# Design review: a nanobody against bacterial purine nucleoside phosphorylase

Target, bacterial purine nucleoside phosphorylase: MTTPAADPLAARLAAAGLDWIVPDWPAPRRVRALSTTRASTTENGFASSSESSGGDAARIALQRWLPTDPIWLDQVHGTTICDADALRARSPRPRADGALTRQIDTVCAVQTADCLPVLFTDREGSVVAAAHAGWRGLASGVLEGALAAMLADPADVLVWMGPAIGPRVYEVGADVLEAHCGADPGAAACFAAQRPGKWLADLYALARRRLTRAGVGTIHGGGRCTFSERALFHSYRRDGSAAGRMWTLIWIAAS

Starting nanobody, numbered sequentially along the chain: DVQLVESGGGLVQAGGSLRLSCAASGFTFSNYQMYWGRQAPGKGREWVSGINPDGSYTAYASSVKGRFTISRDNAKNTLYLQMNNLKPEDTALYYCVKLNISGGIISAPGGDYLYWGQGTQVTVSS

Co-folded model of the target and the binder:
């Protein structure tokens, strides 16, 4: 078994002085992915808002690293997954919390500032997906939905979990606990009691539990905290409405 | 109401063949991705094969690739699994499964994105 060749995208990012993350996972070379940090060609990362202001400039800057414009989603913390290959042209920003594609150069993207971004591919690199998992969408099955839509054997699916708010700081209330543990009492292991009515939630552990139960054999990434690693990441929990956003993106390259 | 009714199971010797059918009703069959799943005695449910709405893309678990063929007849609202060269480890209850995707948009509120049929038993003797 040979060591995989160095990822050319990682070398290009380093040459540009960007500390964006290229997933360290055993995906086929044709599968390309990255997760942005607060460093960007604009001061605060990429705008998440209106297409009528500054947003086009941020998308154009990101596009220099991408084969095409991403399928930009209107994320609603739900479970809807967009099949980009069947998407009607009249829906430029579909209401969805994930996307998938089987076509070369179609880019799937999710936007976060603390919520969990998850990337998927199969062993051959024939399909890729990205999903946005906040606590609500995660509890409602957004990751299981993305996995099912791939039409791939879950045992042959590779998963990478991007930067999210970490378990040492993600304080939640009873509503989050009940949403996860009501139908799955074993999910309680992913929470730590903090004080009356409050728990620390581990989004990575919750996602791993659900994906493992759905048959995924190998899960990579995690172990980051967008709140605590202030130098690298925007965090809504830390900075409120002033926080910027990060993008986590995946596509299939021609070669 | 969505209904998925599997048939075609039975007892067969190793090396033999069976063809499973799943009669679908209660939804526009041609708009939906479909799967076959199975559950062997004492084991969890296992994904077997899947097919997209128009039948142009199919996928298989590595354990059945080359031996099983999924197909669909949208005019008859029927899903098929042709199983050849059957092995004792293929013994299981086989389920027809509907994925709640329509028009390229998956909507799976509350985690109810799959519908499972009642299943048909396949038993492969050595």
């Amino acid at each position: 078994m040979t060591t995989p060749a160095a990822d050319p995208l990682a070398a290009r990012l380093a040459a540009a002085g960007l500390d964006w993350i290229v997933p360290d996972w055993p995906a086929p070379r044709r599968v390309r992915a990255l997760s942005t940090t607060r460093a960007s060609t604009t001061e605060n990362g990429f705008a998440s808002s209106s297409e009528s202001s500054g947003g086009d400039a941020a998308r154009i800057a990101l596009q220099r690293w991408l084969p095409t414009d991403p399928i930009w989603l209107d994320q609603v913390h739900g479970t809807t997954i967009c099949d980009a290959d069947a998407l009607r042209a009249r829906s430029p920003r579909p209401r969805a919390d994930g996307a998938l594609t089987r076509q070369i150069d179609t880019v799937c993207a999710v936007q976060t500032a603390d919520c969990l971004p998850v990337l998927f591919t199969d062993r051959e690199g024939s399909v890729v997906a990205a999903a946005h998992a906040g606590w609500r969408g995660l509890a409602s099955g957004v990751l299981e939905g993305a996995l099912a839509a791939m039409l791939a054997d879950p045992a042959d699916v590779l998963v990478w979990m991007g930067p999210a708010i970490g378990p040492r700081v993600y304080e939640v209330g009873a509503d989050v606990l009940e949403a996860h543990c009501g139908a799955d009492p074993g999910a309680a292991a992913c929470f730590a009691a903090q004080r009356p009515g409050k728990w620390l939630a581990d989004l990575y552990a919750l996602a791993r539990r659900r994906l493992t139960r759905a048959g995924v054999g190998t899960i990579h990434g995690g172990g980051r905290c967008t709140f605590s690693e202030r130098a690298l990441f925007h965090s809504y929990r830390r900075d409120g409405s002033a926080a910027g956003r990060m993008w986590t993106l995946i596509w299939i390259a021609a070669s | 109401d969505v209904q998925l009714v599997e048939s075609g199971g039975g007892l067969v010797q190793a090396g033999g063949s069976l063809r499973l059918s799943c009669a679908a009703s209660g939804f526009t069959f041609s708009n939906y991705q479909m799967y076959w799943g199975r559950q062997a005695p004492g084991k969890g449910r296992e994904w077997v094969s899947g097919i997209n709405p128009d039948g142009s893309y199919t996928a298989y678990a590595s354990s059945v690739k080359g031996r099983f063929t999924i197909s669909r007849d949208n005019a008859k609202n029927t899903l098929y699994l042709q199983m050849n060269n059957l092995k004792p480890e293929d013994t299981a209850l086989y389920y027809c499964v509907k994925l709640n995707i329509s028009g390229g948009i998956i909507s799976a509120p509350g985690g109810d994105y799959l519908y499972w049929g009642q299943g048909t038993q396949v038993t492969v003797s050595s």

All structures and binding outcomes here were predicted by computation, and none was measured.

## 1. Mutant p.Ile105Val/p.Tyr113Pro

Against the starting design, p.Ile105Val/p.Tyr113Pro lost on predicted affinity. In CDR3, the shorter Val105 only grazed target Leu87, where isoleucine had rested. Pro113 met target Gly145 instead of Glu144 and Ala148, and binder Ile106 lost contact with target Ala149. Both new side chains were smaller, so reduced packing was a plausible cause. Neither change was kept.

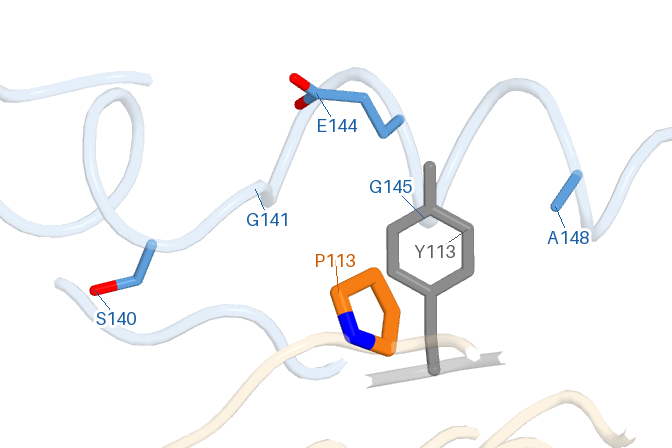
The p.Tyr113Pro change, with the old side chain gray, the new one orange, and target residues including Glu144, Gly145 and Ala148 blue. In every panel, a dashed line is a polar contact in that particular model; the discussion ignores those that don't recur across predictions.

## 2. Mutant p.Gln33Tyr

The binder bearing p.Gln33Tyr outperformed the starting design in modelled binding and became the best design so far. This CDR1 position still lay against target Leu151, but tyrosine added a hydrogen bond to target Asp83, perhaps through its longer reach. Elsewhere, binder Tyr113 gained a hydrogen bond to the backbone of target Gly141, while binder Ala108 lost its bond to target Thr79.

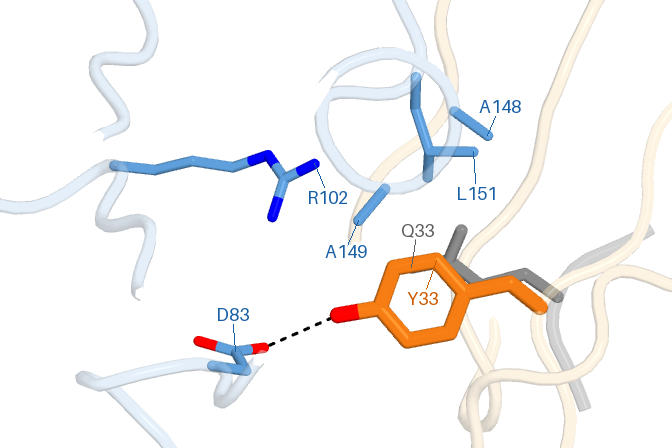
The p.Gln33Tyr change with target Asp83, Arg102 and Leu151.

## 3. Mutant p.Ile101Gln/p.Ile105Phe

The binder was altered by p.Ile101Gln/p.Ile105Phe, and its predicted grip tightened. Binder Ile105 had by now settled against target Cys82; the broader phenylalanine ring also covered target Thr80 and Pro94. Gln101 gave up isoleucine's contact with target Ala149 and found no lasting partner, while binder Tyr33 gained a hydrogen bond to target Arg102. Added packing may have outweighed the loss, although the two changes were not separated. Both were carried forward.

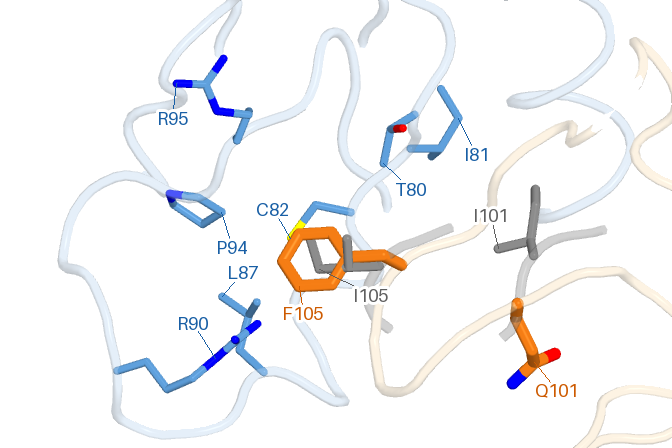
The p.Ile101Gln/p.Ile105Phe changes with target Thr80, Cys82, Leu87 and Pro94.

## 4. Mutant p.Tyr33Trp/p.Ala59Trp

The pair p.Tyr33Trp/p.Ala59Trp stood far below the best design so far in computed binding. Trp33 leaned on target Arg102 but lost tyrosine's hydrogen bonds to Asp83 and Arg102, along with its Leu151 contact. In CDR2, Trp59 merely brushed target Ser126 and Leu151. Binder Tyr35 lost its bond to the target Ala148 backbone, and framework Trp47 left target Asp153 and Pro154. The added bulk may have kept this face from seating closely, and the pair was dropped.

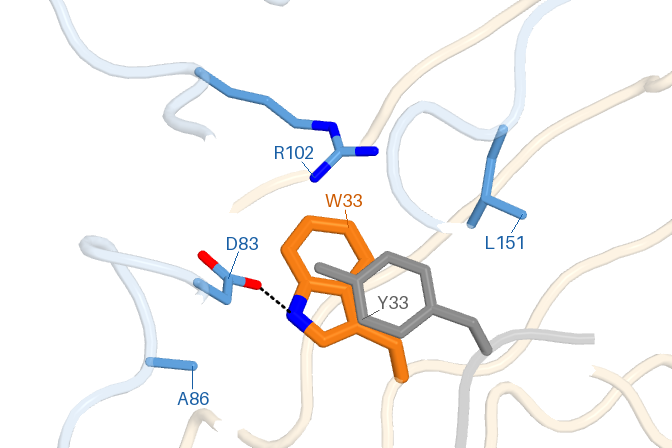
The p.Tyr33Trp change with target Asp83, Arg102 and Leu151.

## 5. Mutant p.Gly104Asp/p.Leu114Ala

The changes p.Gly104Asp/p.Leu114Ala were predicted to strongly disfavor complex formation and were discarded. In CDR3, Asp104 traded glycine's backbone hydrogen bond with target Asp83 for a salt bridge to target Arg88. Ala114 lost leucine's faint contact with target Ala148. Binder Tyr33 also lost its bond to target Arg102, and binder Tyr35 its hold on target Ala148 and Leu151. The new charge pair apparently could not repay these losses.

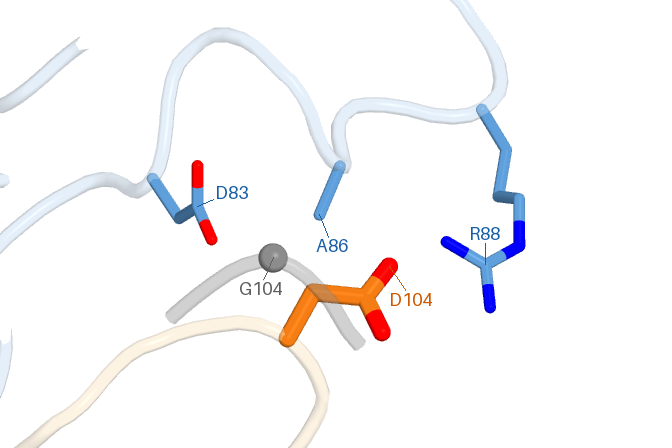
The p.Gly104Asp change with target Asp83, Ala86 and Arg88.

## 6. Mutant p.Gly50Glu

Against the best design so far, p.Gly50Glu lost heavily on predicted affinity and was not kept. Gly50 in CDR2 had sat just within reach of target Leu151. The mutant could not be placed reliably on the target, so its contacts were unknown. A long, charged side chain may have been hard to accommodate beside that hydrophobic leucine.

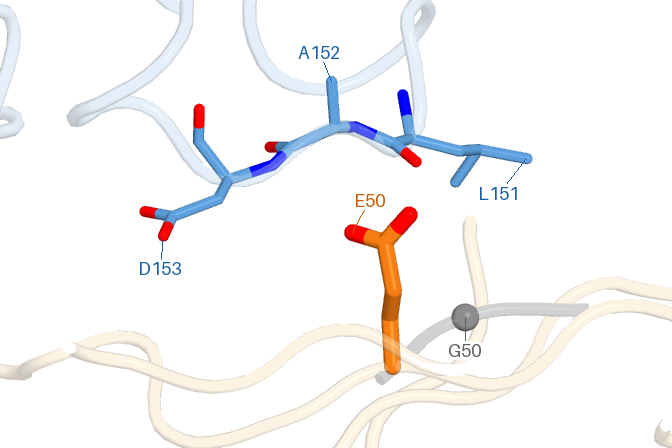
The p.Gly50Glu change with target Leu151, Ala152 and Asp153.

## 7. Mutant p.Pro53Thr

The binder bearing p.Pro53Thr outperformed the best design so far in predicted binding and replaced it. Neither proline nor threonine at this CDR2 position made a persistent contact with the target, so the contacts did not explain the gain. Removing proline's backbone constraint might have let the loop settle more favorably.

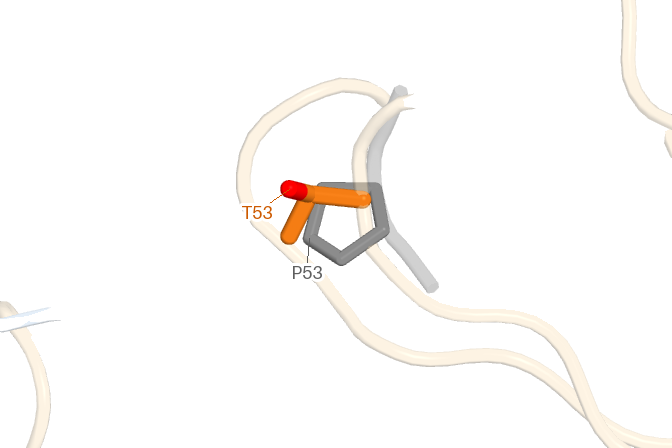
The p.Pro53Thr change, with no target residue near enough to be drawn.

## 8. Mutant p.Gly103Ala/p.Gly104Ser

With p.Gly103Ala/p.Gly104Ser, the binder's modelled grip loosened greatly. Ala103 lost glycine's glancing contact with target Leu87. Ser104 kept the backbone bond with target Asp83 and added a hydrogen bond to the Ala86 backbone, while binder Ala108 and Gly111 gained backbone bonds to target Thr79 and Ser140, respectively. These contacts did not account for the decline. CDR3 may have needed a backbone shape that glycine adopts most easily, and both glycines stayed.

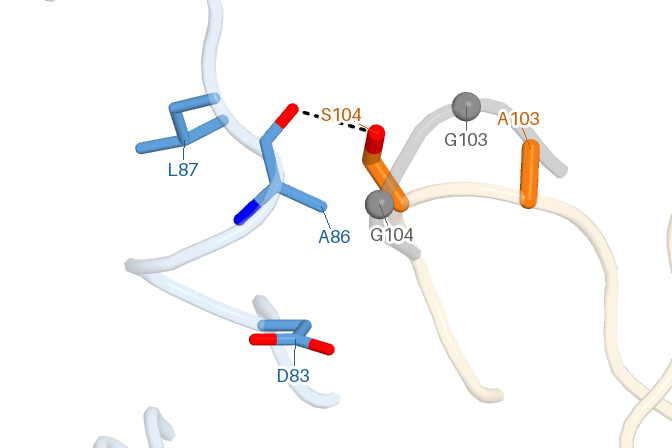
The p.Gly103Ala/p.Gly104Ser changes with target Asp83, Ala86 and Leu87.

## 9. Mutant p.Ile51Ser/p.Tyr113Ile

The pair p.Ile51Ser/p.Tyr113Ile fell far short of the best design so far in computed affinity and was dropped. Ile113 stayed against target Gly141 and Gly145 but lost Glu144 and, lacking a hydroxyl, the hydrogen bonds to the Thr79 and Gly141 backbones. Binder Tyr33 and Tyr57 lost bonds to target Arg102 and Ser126, respectively, and new contacts from binder Tyr35, Ser62 and Ser107 evidently did not compensate. Position 51 in CDR2 only skimmed target Leu151 before and after, though serine could have affected the binder's own packing.

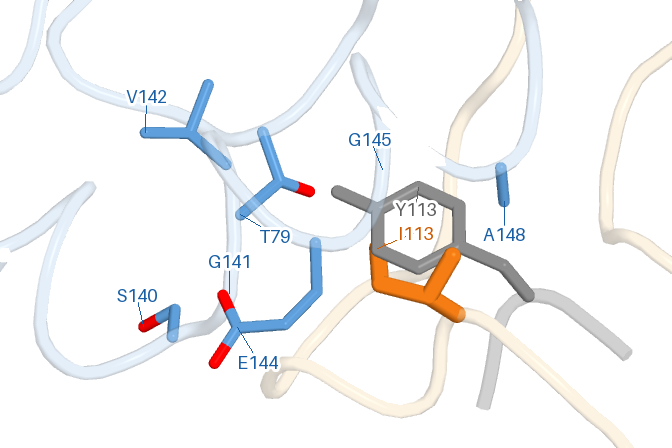
The p.Tyr113Ile change with target Thr79, Gly141, Glu144 and Gly145.

## 10. Mutant p.Tyr33Ile/p.Ser107Thr

The changes p.Tyr33Ile/p.Ser107Thr were predicted to favor complex formation, and both were carried forward. Ile33 kept the contact with target Leu151 but gave up the hydrogen bonds to Asp83 and Arg102. In CDR3, Thr107 touched target Thr80 less than serine had. However, binder Tyr35 gained a hydrogen bond to the target Leu151 backbone, and binder Ala59 closed against that leucine as framework Trp47 left it. Binder Tyr113 also gained packing against target Thr79. The benefit may therefore have come from better seating of other residues.

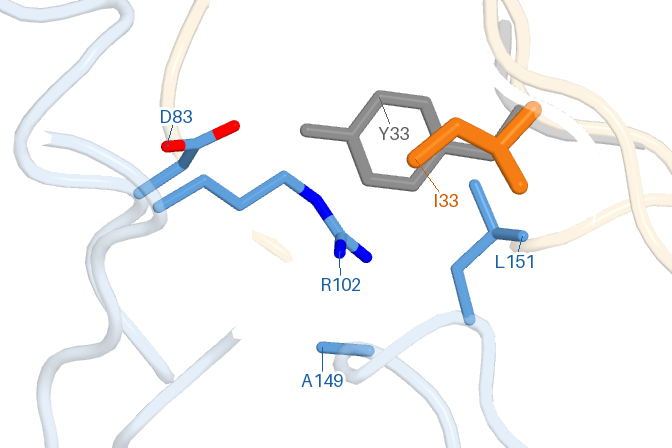
The p.Tyr33Ile change with target Asp83, Arg102 and Leu151.

## 11. Mutant p.Gly104Tyr

Against the best design so far, p.Gly104Tyr lost by a wide margin on predicted affinity and was set aside. Tyr104 preserved the backbone bond with target Asp83 and added contacts with Ala86, Leu87 and Arg88. Yet binder Tyr35 and Tyr57 lost their respective hydrogen bonds to target Leu151 and Ser126, and binder Ala59 came away from that leucine. Together with the aspartate and serine mutants, this suggested that a side chain here cost more in loop shape or seating than its contacts returned.

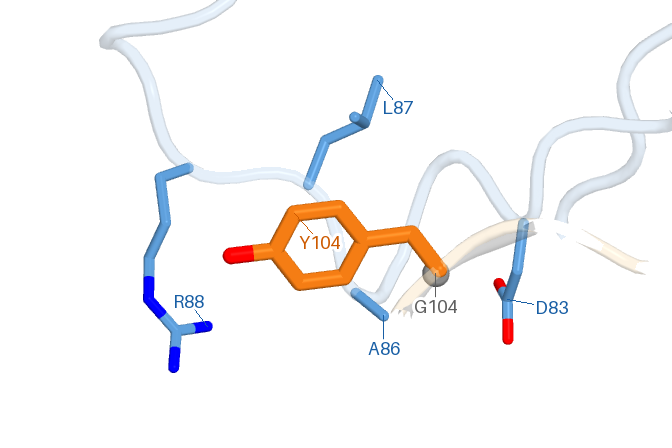
The p.Gly104Tyr change with target Asp83, Ala86, Leu87 and Arg88.

## 12. Mutant p.Tyr35Arg/p.Ile106Phe

The binder bearing p.Tyr35Arg/p.Ile106Phe underperformed the best design so far in modelled binding and was not kept. In CDR1, Arg35 only grazed target Ala148 and Leu151, whose backbones tyrosine had hydrogen-bonded. In CDR3, Phe106 retained isoleucine's contacts with target Ile81 and Ala149 and also reached Leu100. Binder Ala59 and Tyr113 lost hold of target Leu151 and Gly141, respectively. Arginine probably suited this nonpolar patch poorly, but the larger Phe106 could also have contributed.

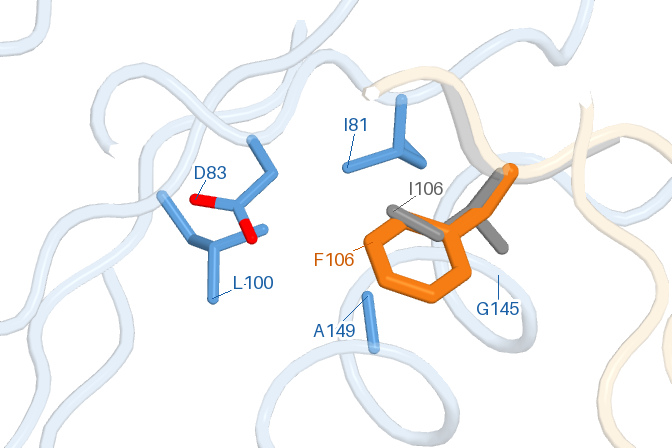
The p.Ile106Phe change with target Ile81, Leu100 and Ala149.

## 13. Mutant p.Tyr113Leu

The binder was altered by p.Tyr113Leu, and its predicted grip loosened sharply. Leucine lay against target Glu144, Gly145 and Ala148 but lost tyrosine's packing and hydrogen bonds at Thr79 and Gly141. Binder Ser62 and Ala108 gained backbone bonds, while binder Tyr35, Tyr57 and Ala59 lost contacts around target Leu151 and Ser126. As with proline and isoleucine, nonpolar contact alone seemed unable to replace a ring tipped with a hydroxyl. Tyrosine stayed.

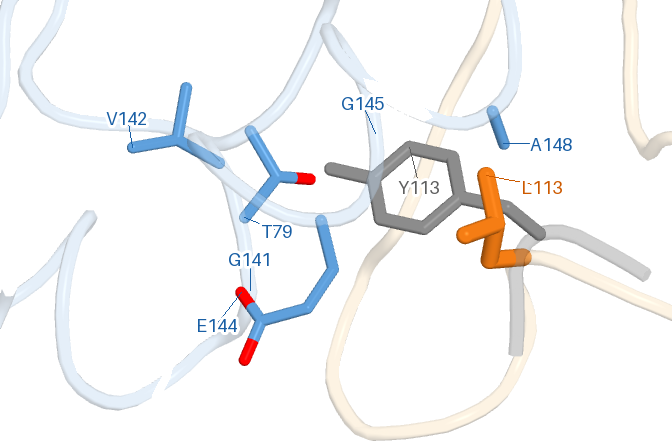
The p.Tyr113Leu change with target Thr79, Gly141, Glu144, Gly145 and Ala148.

## 14. Mutant p.Phe105Asn

The change p.Phe105Asn placed the binder far behind the best design so far in computed affinity and was discarded. Phenylalanine had spanned target Thr80, Cys82, Leu87 and Pro94, whereas asparagine reached only Thr80. Binder Gly104 lost its backbone bond with target Asp83, and binder Tyr35 and Tyr57 lost bonds to target Leu151 and Ser126. A small polar amide was probably poor cover for this largely hydrophobic patch.

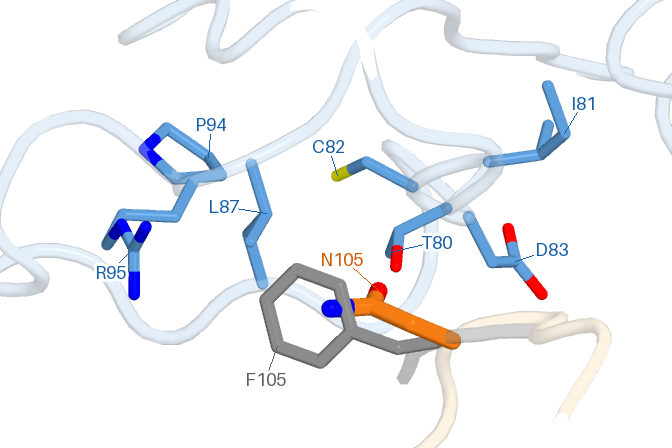
The p.Phe105Asn change with target Thr80, Cys82, Leu87 and Pro94.

## The final design and what the target wants

The best design overall was mutant 10, predicted to bind far better than the start. It carried p.Gln33Ile/p.Pro53Thr/p.Ile101Gln/p.Ile105Phe/p.Ser107Thr.

Final sequence: DVQLVESGGGLVQAGGSLRLSCAASGFTFSNYIMYWGRQAPGKGREWVSGINTDGSYTAYASSVKGRFTISRDNAKNTLYLQMNNLKPEDTALYYCVKLNQSGGFITAPGGDYLYWGQGTQVTVSS

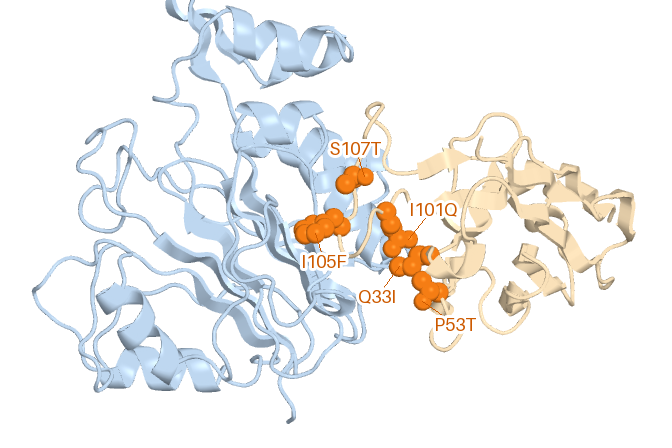
The whole final complex, with the target pale blue, the binder pale orange, and side chains that differ from the start as orange spheres.

The predictions favored a CDR3 that paired its backbone with target Ile81 and Asp83, through binder Ile106 and Gly104. They preferred glycine at 104, a broad hydrophobic ring at 105, and tyrosine at 113 to hydrogen-bond the target backbone at Thr79 and Gly141. Aliphatic binder residues Leu99, Ile106 and Leu114 covered target Ala148 and Ala149.

Around target Leu151, they favored close packing from binder Ile33, Tyr35, Tyr57 and Ala59, with both tyrosines supplying hydrogen bonds and framework Trp47 covering target Ala152 to Pro154. Threonine was preferred to proline at binder position 53 without any steady contact.

They argued against replacing binder Gly104, even when that added contacts, and against glutamate at 50, asparagine at 105 or an aliphatic residue at 113. Tryptophans at 33 and 59 and arginine at 35 also looked unfavorable, though only as parts of double mutants.